User: The target is the MaoC/PaaZ C-terminal domain-containing protein from an unclassified Aeromicrobium. Its sequence is: MPDLDGTWSWMPDAGDPRRYAEISHDASGIHLDDELARREGLPGVILHGMHVFGQVVSILDRESGGAPLSRVRVRFAGVAVPEATIDVTCADGGAGVTFTAQQRERQVLRAGWATFDDGRPEDA

User: The starting binder, which is the first working design, is: MSKKLKKLIKKLKKYLKGVKVSFFGDYIEILLKYGDNPPIEDMDIIIIVRNNKKGIEEAEEALEEVLEELEEEQ

Predicted structure:
Amino acid sequence: MPDLDGTWSWMPDAGDPRRYAEISHDASGIHLDDELARREGLPGVILHGMHVFGQVVSILDRESGGAPLSRVRVRFAGVAVPEATIDVTCADGGAGVTFTAQQRERQVLRAGWATFDDGRPEDA
Amino acid sequence: MSKKLKKLIKKLKKYLKGVKVSFFGDYIEILLKYGDNPPIEDMDIIIIVRNNKKGIEEAEEALEEVLEELEEEQ
């Protein structure tokens, strides 16, 4: 199992929700319209949860030293906004890696768990 | 998808708002929906495994763990 003990950060761009909406075909107003999002009780447009999760998976894959992901499990804990740093914290969990994600004082992802293959290819 | 995985999903739907299975690339994504978004606690769970025999067995094991936890909590 790779040792992924550490913290990694990125700042989502203001245009990320619109770009992701186009790719994902999820053009819900909470991702595109600040006024609508605020009416729904949100801080403004929010990132798609799957976009945040995808960035975390990319970090896990990049930092694994080439070991392919075998299983990932996580809970969505809160929303994330553009133009503020998201921090992903990973720790060695023995048989896998634990992880969380936070933006400012808000937890975005919690109870993350990832395992990696031993590098053995699977037969078709 | 395996018969065992389908059976586990059916059982989970008794406790959860929904279960969504998606296939893309070499992976299977399973989204377990606990309630309306965003909930304060126990938000949706995502499980991703490889779309092969080992991955399907791992998904079955993960779903069995979730189901057992839900049944114990009633």
């Amino acid at each position: 199992m790779p040792d992924l003990d550490g913290t990694w950060s990125w700042m989502p761009d203001a245009g990320d929700p619109r770009r992701y909406a186009e790719i994902s075909h999820d053009a819900s107003g909470i991702h595109l319209d600040d006024e609508l999002a605020r009416r729904e009780g949100l801080p403004g447009v929010i990132l798609h949860g799957m976009h945040v999760f995808g960035q975390v998976v990319s970090i896990l894959d990049r930092e694994s030293g080439g070991a392919p992901l075998s299983r990932v499990r996580v809970r969505f804990a809160g929303v994330a906004v553009p133009e503020a740093t998201i921090d992903v914290t990973c720790a060695d969990g023995g048989a896998g890696v634990t992880f969380t994600a936070q933006q400012r004082e808000r937890q975005v992802l919690r109870a993350g768990w990832a395992t990696f293959d031993d590098g053995r290819p699977e037969d078709a | 998808m395996s018969k065992k995985l389908k059976k586990l999903i059916k059982k989970l739907k008794k406790y959860l708002k929904g279960v969504k299975v998606s296939f893309f690339g070499d992976y299977i994504e399973i989204l377990l929906k606990y309630g309306d978004n965003p909930p304060i606690e126990d938000m949706d769970i995502i499980i991703i495994v490889r779309n092969n025999k080992k991955g399907i067995e791992e998904a079955e094991e993960a779903l069995e763990e979730v189901l057992e936890e839900l049944e114990e909590e009633q």

Model: Every structure and every change in binding discussed here is a computational model's prediction; none of it was observed in an experiment.

User: The first variant pairs I46M on strand 3 with A62V on helix 2. How does it fare?

Model: The pair is predicted to be damaging, so the working design stays as it is. Ile46 sits against the target's Met50, Phe53 and Phe76, and its backbone hydrogen-bonds with target Val74. Ala62 only grazes target Arg71. With both changes the model finds no arrangement it trusts, so the new contacts can't be read. Flexible Met46 may fill the greasy site less neatly than compact Ile46, but this pair alone can't show that.

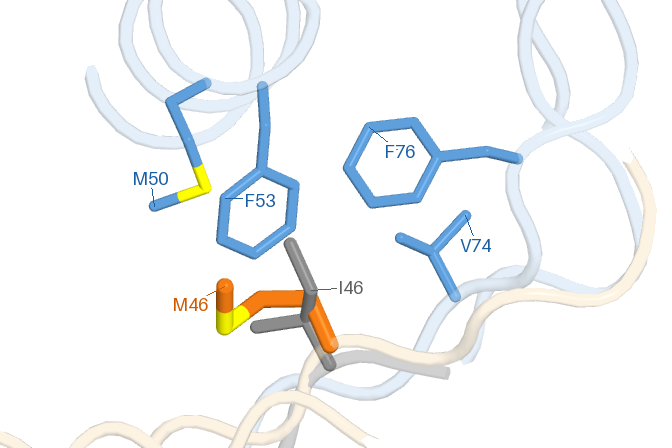
I46M in the binder, with the old side chain gray, the new one orange and target residues Met50, Phe53, Val74 and Phe76 blue. Only one of the repeated predictions is pictured each time, with dashes for its possible hydrogen bonds; the text goes by what most predictions agree on, which may be fewer bonds.

User: What if I46M comes with E65R on helix 2 instead?

Model: That variant is also predicted to be damaging, and neither change is kept. Glu65 lies near target Arg73 with only slight contact, and Arg65 would swap a negative charge for a positive one beside it. Again the modelled pose is too uncertain to read. I46M is common to both failed pairs, which casts suspicion on it, though the charge reversal could contribute here.

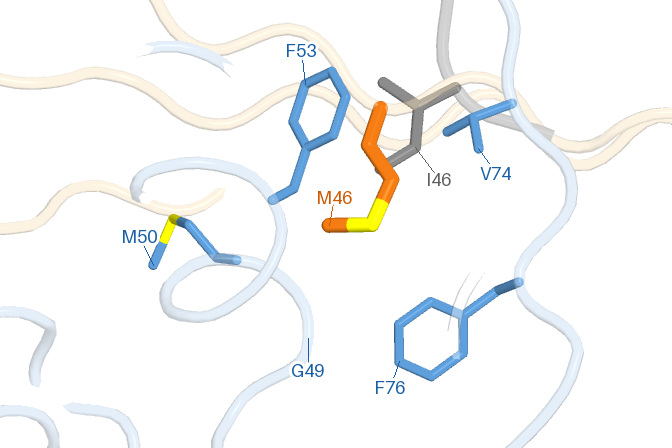
I46M in the binder, near target residues Gly49, Met50, Phe53, Val74 and Phe76.

User: Next, K54R and E69Y, both on helix 2?

Model: Together they are predicted to be damaging, and the working design is unchanged. Lys54 forms a salt bridge with target Asp117 and rests against target Glu122, while Glu69 has no lasting contact with the target. Arg54 keeps the positive charge, so charge alone doesn't explain the result. Without a trustworthy pose, the contacts don't either.

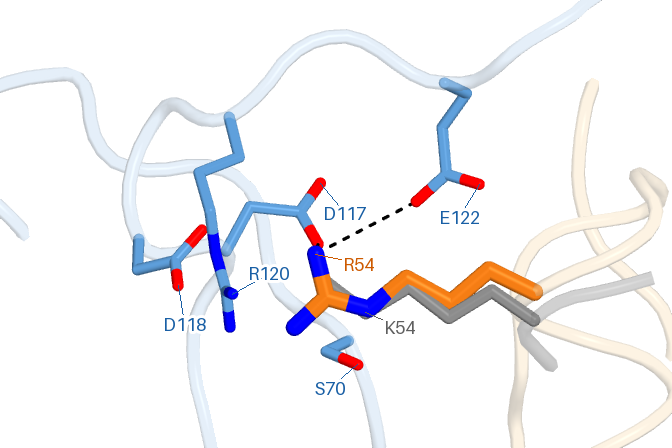
K54R in the binder, near target residues Ser70, Asp117, Asp118, Arg120 and Glu122.

User: And E41R on strand 3 with A62V on helix 2?

Model: This one is predicted to be tolerated, with binding about level, so the working design is kept. Glu41 has no steady partner, and Arg41 merely brushes target Phe76. Val62 moves from Ala62's faint touch on target Arg71 to firmer contact with target Arg73. The slightly larger side chain probably reaches further, but the extra contact brings no predicted gain.

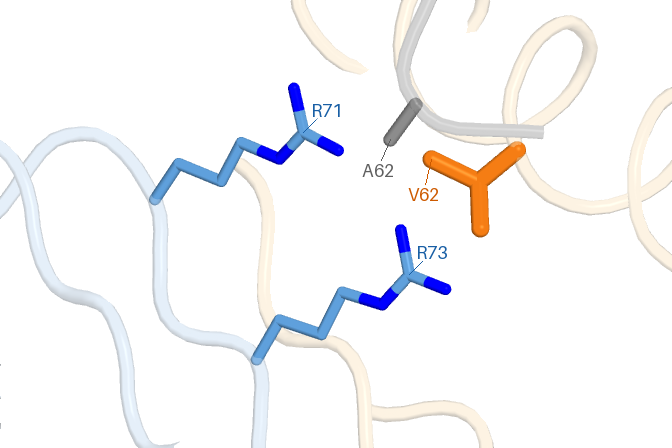
A62V in the binder, near target residues Arg71 and Arg73.

User: How about R50K and N52S, in the loop after strand 3?

Model: They are predicted to be tolerated, again without a gain, and are not carried forward. Arg50's side chain hydrogen-bonds to the backbone of target Leu69 and forms a salt bridge with target Asp117. Lys50 keeps only the salt bridge. Asn52 skims target Glu122, whereas Ser52 hydrogen-bonds to it. Keeping a positive charge opposite Asp117 may be why the swap does little harm.

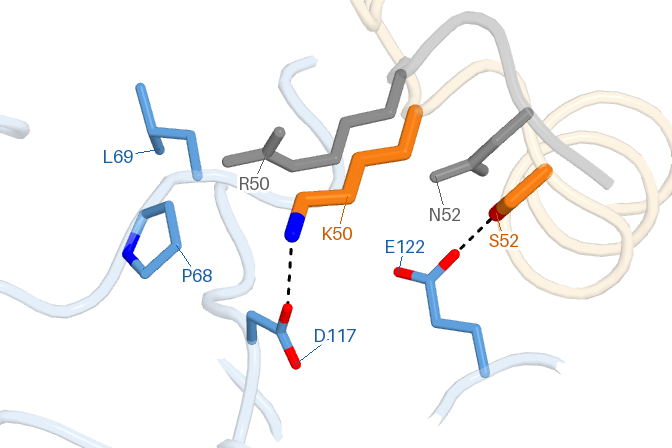
R50K and N52S in the binder, near target residues Pro68, Leu69, Asp117 and Glu122.

User: Does K54R do any differently beside E65V?

Model: No, the combination is predicted to be damaging, and the working design stands. Lys54 starts with its salt bridge to target Asp117 and its contact with Glu122; Glu65 starts with a light touch on target Arg73. The model settles on no reliable pose for the variant. Val65 gives up a negative charge near an arginine, a possible cost, but K54R has now appeared in two damaging pairs and may share the blame.

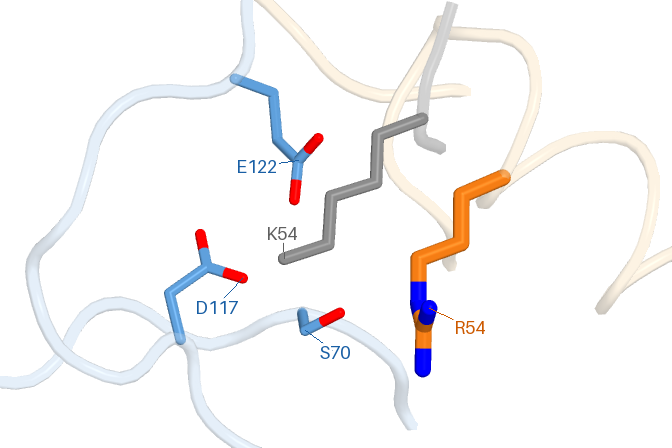
K54R in the binder, near target residues Ser70, Asp117 and Glu122.

User: On strand 3, what do D44R and I45L do?

Model: They are predicted to be advantageous, and both enter the working design. Arg44 repeats Asp44's contacts: a backbone hydrogen bond with target Phe76 and packing against that residue. Ile45 touches only target Arg75, but Leu45 spreads across Arg73, Val74 and Arg75. A salt bridge from the binder's Asp42 to target Arg110 is lost. The broader nonpolar contact of Leu45 is a likely source of the gain, though the two changes aren't separated.

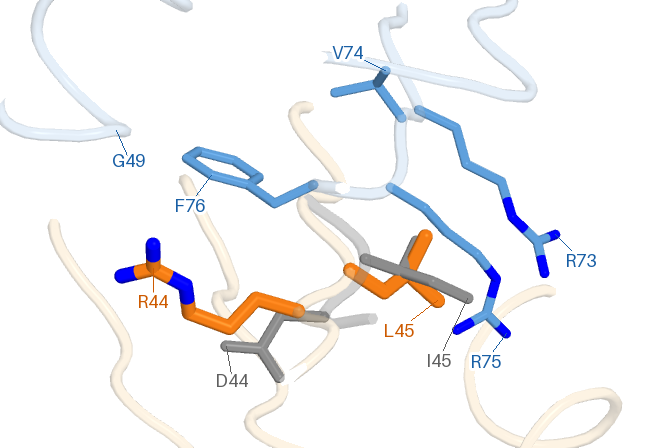
D44R and I45L in the binder, near target residues Gly49, Arg73, Val74, Arg75 and Phe76.

User: With those in place, what about E29K and Y34H on strand 2?

Model: The two are predicted to be damaging, and neither is kept. Residue 29 grazes target Met50 as Glu or as Lys. Tyr34 hydrogen-bonds to target Arg75 and lies against it, while His34 has no steady contact. The binder shifts: Met43 gains contact with target Gly49, Met50 and Phe76, but Arg44 loses Phe76. The smaller His34 probably can't replace what Tyr34 gave, and the new Met43 contacts don't make up for it.

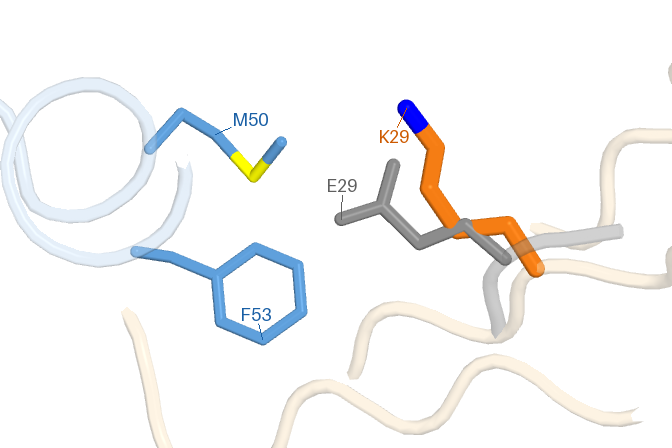
E29K in the binder, near target residues Met50 and Phe53.

User: Then D36K on strand 2 with I40L on strand 3?

Model: That pair is predicted to be tolerated, and the working design doesn't change. Residue 36 has no steady target contact before or after. Ile40 rests on target Leu42 and Val79, and Leu40 loses both. Meanwhile Arg50 picks up packing on target Ser70, and Glu69 forms a salt bridge with target Arg75. Those gains may offset the loss at position 40.

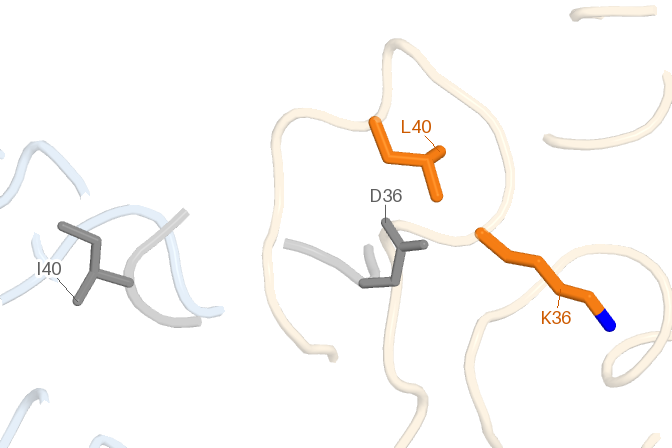
D36K and I40L, with the old binder laid onto the new pose and no target residue close enough to be drawn.

User: What happens with L45T and R50V?

Model: Here the changes are predicted to be strongly damaging, so Leu45 and Arg50 stay. Leu45 covers target Arg73, Val74 and Arg75; Arg50 holds the backbone of target Leu69 and pairs with Asp117. No dependable pose emerges for the variant. Thr45 is smaller and more polar, and Val50 has no charge to offer Asp117, so either change could plausibly hurt.

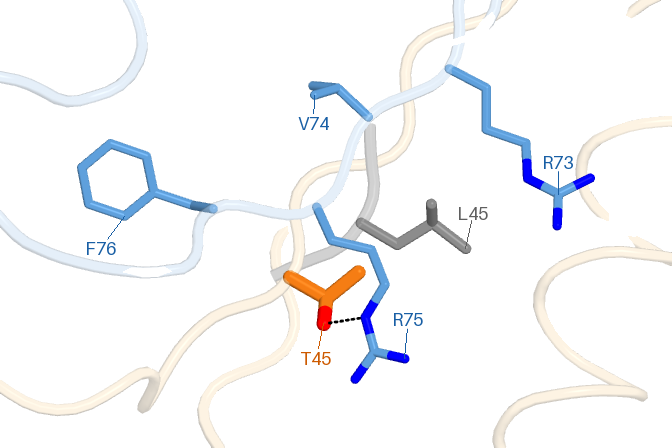
L45T in the binder, near target residues Arg73, Val74, Arg75 and Phe76.

User: Y34R on strand 2, joined by E58Q on helix 2?

Model: Strongly damaging is the prediction, and both are dropped. Tyr34 has its hydrogen bond and packing with target Arg75, and Glu58 slightly touches target Arg71. The variant's pose is too uncertain to show what replaces them. Arg34 lacks Tyr34's aromatic ring, which may matter, but Gln58 also removes a negative charge near an arginine.

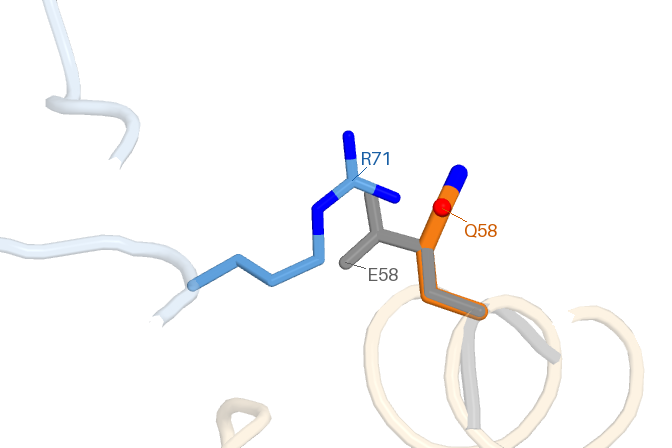
E58Q in the binder, laid onto the earlier design's pose, near target residue Arg71.

User: Try I40L again, now with I47M on the same strand.

Model: The combination is predicted to be strongly damaging and is not kept. Ile40 rests on target Leu42 and Val79, while Ile47 lightly meets target Val72 and Arg73. The model gives no firm pose afterwards. Since I40L was tolerated beside D36K, Met47 is the likelier problem, perhaps through its different shape, but the contacts don't account for so large a loss.

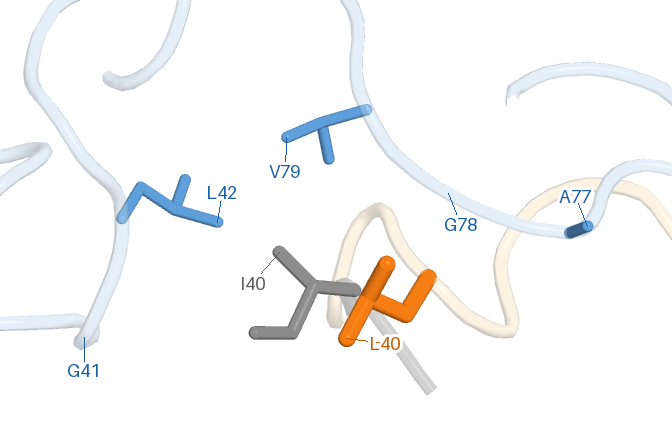
I40L in the binder, near target residues Gly41, Leu42, Ala77, Gly78 and Val79.

User: And Y34D with I40W?

Model: This variant is predicted to be strongly damaging, and the working design remains. Asp34 loses Tyr34's contacts with target Arg75, and Trp40 loses Ile40's with target Leu42 and Val79. Arg44 leaves target Phe76 and ends up near the like-charged Arg75, and Arg50 loses its hydrogen bond to Leu69's backbone. Met43 packing on Phe76 and a Glu69 salt bridge with Arg75 don't compensate. Trp40 may simply be too bulky for Ile40's place.

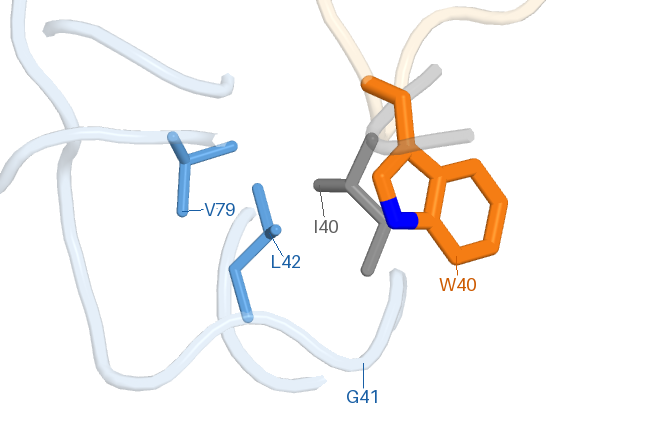
I40W in the binder, near target residues Gly41, Leu42 and Val79.

User: What about I40L with V66W on helix 2?

Model: Together they are predicted to be strongly damaging, and neither is adopted. Ile40 has its usual contacts with target Leu42 and Val79, and Val66 just reaches target Arg73. The resulting pose can't be trusted. Trp66 is far larger than Val66 and may crowd the helix against the target, though the pair doesn't isolate it.

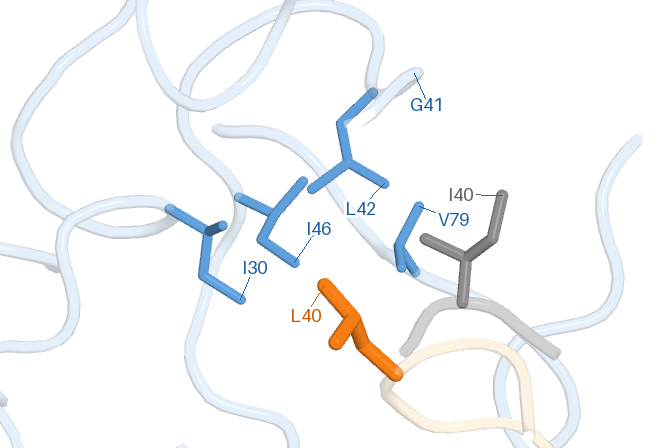
I40L in the binder, laid onto the earlier design's pose, near target residues Ile30, Gly41, Leu42, Ile46 and Val79.

User: S22T on strand 1 and R44L on strand 3?

Model: These are predicted to be advantageous, and both join the working design. Residue 22 has no steady target contact either way. Leu44 keeps Arg44's backbone hydrogen bond with target Phe76 and its packing there. Elsewhere, Asp42 gains a backbone hydrogen bond with Phe76, and Ile46 now packs against Val74. Nonpolar Leu44 probably suits Phe76 better than charged Arg44 does.

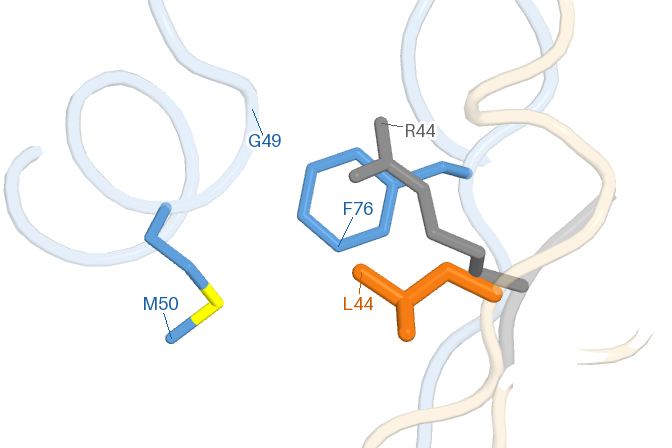
R44L in the binder, near target residues Gly49, Met50 and Phe76.

User: Now Y34K on strand 2 with V49F in the loop after strand 3?

Model: The prediction is strongly advantageous, and both are carried forward. Lys34 loses Tyr34's contacts with target Arg75. Val49 had only brushed Ser70 and Arg71; Phe49 packs against Val57, Leu69, Ser70, Arg71 and Val72, with a backbone hydrogen bond to Ser70. The binder shifts, bringing Ile40 onto target Phe76, Ala77 and Gly78. Tyr27's hydrogen bond to Leu69's backbone disappears, as do the backbone bonds from Asp42 and Leu44 to Phe76. Phe49's large aromatic surface likely outweighs these losses, though Y34K isn't tested apart from it.

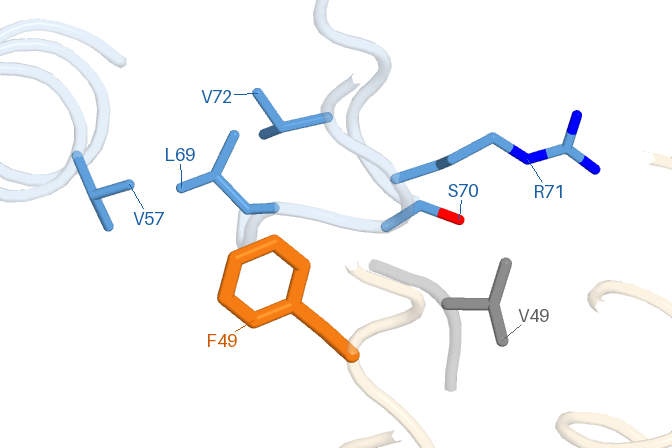
V49F in the binder, near target residues Val57, Leu69, Ser70, Arg71 and Val72.

User: And P39F, before strand 3, with E61A on helix 2?

Model: They are predicted to be tolerated, but bring no gain and are not kept. Pro39 touches target Leu42; Phe39 reaches Ile30, Leu42 and Val79. Ala61 loses Glu61's salt bridge with target Arg71, and Ile40 loses Phe76, Ala77 and Gly78. The larger aromatic contact at 39 may balance what is lost.

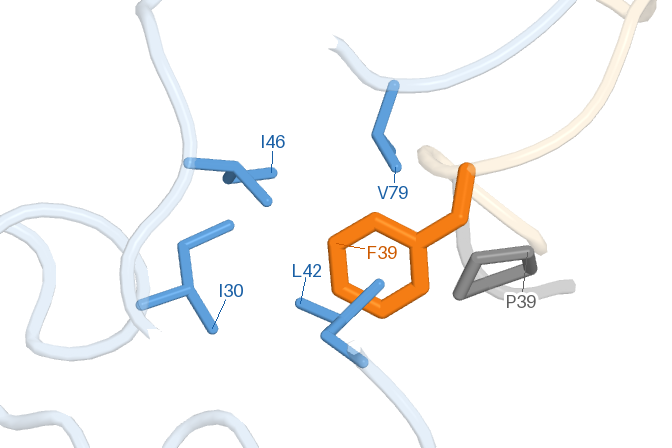
P39F, with the old binder laid onto the new pose, near target residues Ile30, Leu42, Ile46 and Val79.

User: Which design ends up best?

Model: The working design with S22T, Y34K, D44L, I45L and V49F, predicted to bind far better than the start: MSKKLKKLIKKLKKYLKGVKVTFFGDYIEILLKKGDNPPIEDMLLIIIFRNNKKGIEEAEEALEEVLEELEEEQ

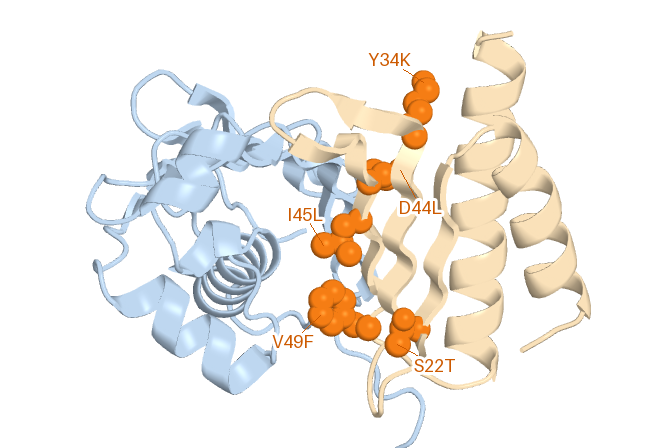
The whole final complex, with the target pale blue, the binder pale orange and the side chains that differ from the start as orange spheres.

User: So what does this target want from a binder?

Model: The predictions favor a nonpolar strand laid along target residues 70 to 76. In the final model, Met43, Leu45, Ile47 and Phe49 make backbone hydrogen bonds with target Phe76, Val74, Val72 and Ser70. Leu45 and Ile47 also reach the greasy helix residue Phe53, so 45 and 47 call for compact nonpolar side chains. Position 49 favors a large aromatic, and 44 did best as Leu.

Charge matters around that core. Position 50 should stay positive, facing target Asp117 and Glu122: Lys was tolerated, while Val failed alongside L45T. Negative side chains at 42, 61, 65 and 69 suit the target's arginines, although losing Glu61 was tolerated beside P39F.

Best avoided, with the doubt that paired changes leave, are Met at 46 or 47, Thr at 45, Trp at 40 or 66, and Arg at 54. At 34, His, Arg and Asp all sat in damaging pairs, while Lys succeeded only alongside Phe49, so that position is best judged together with its surroundings.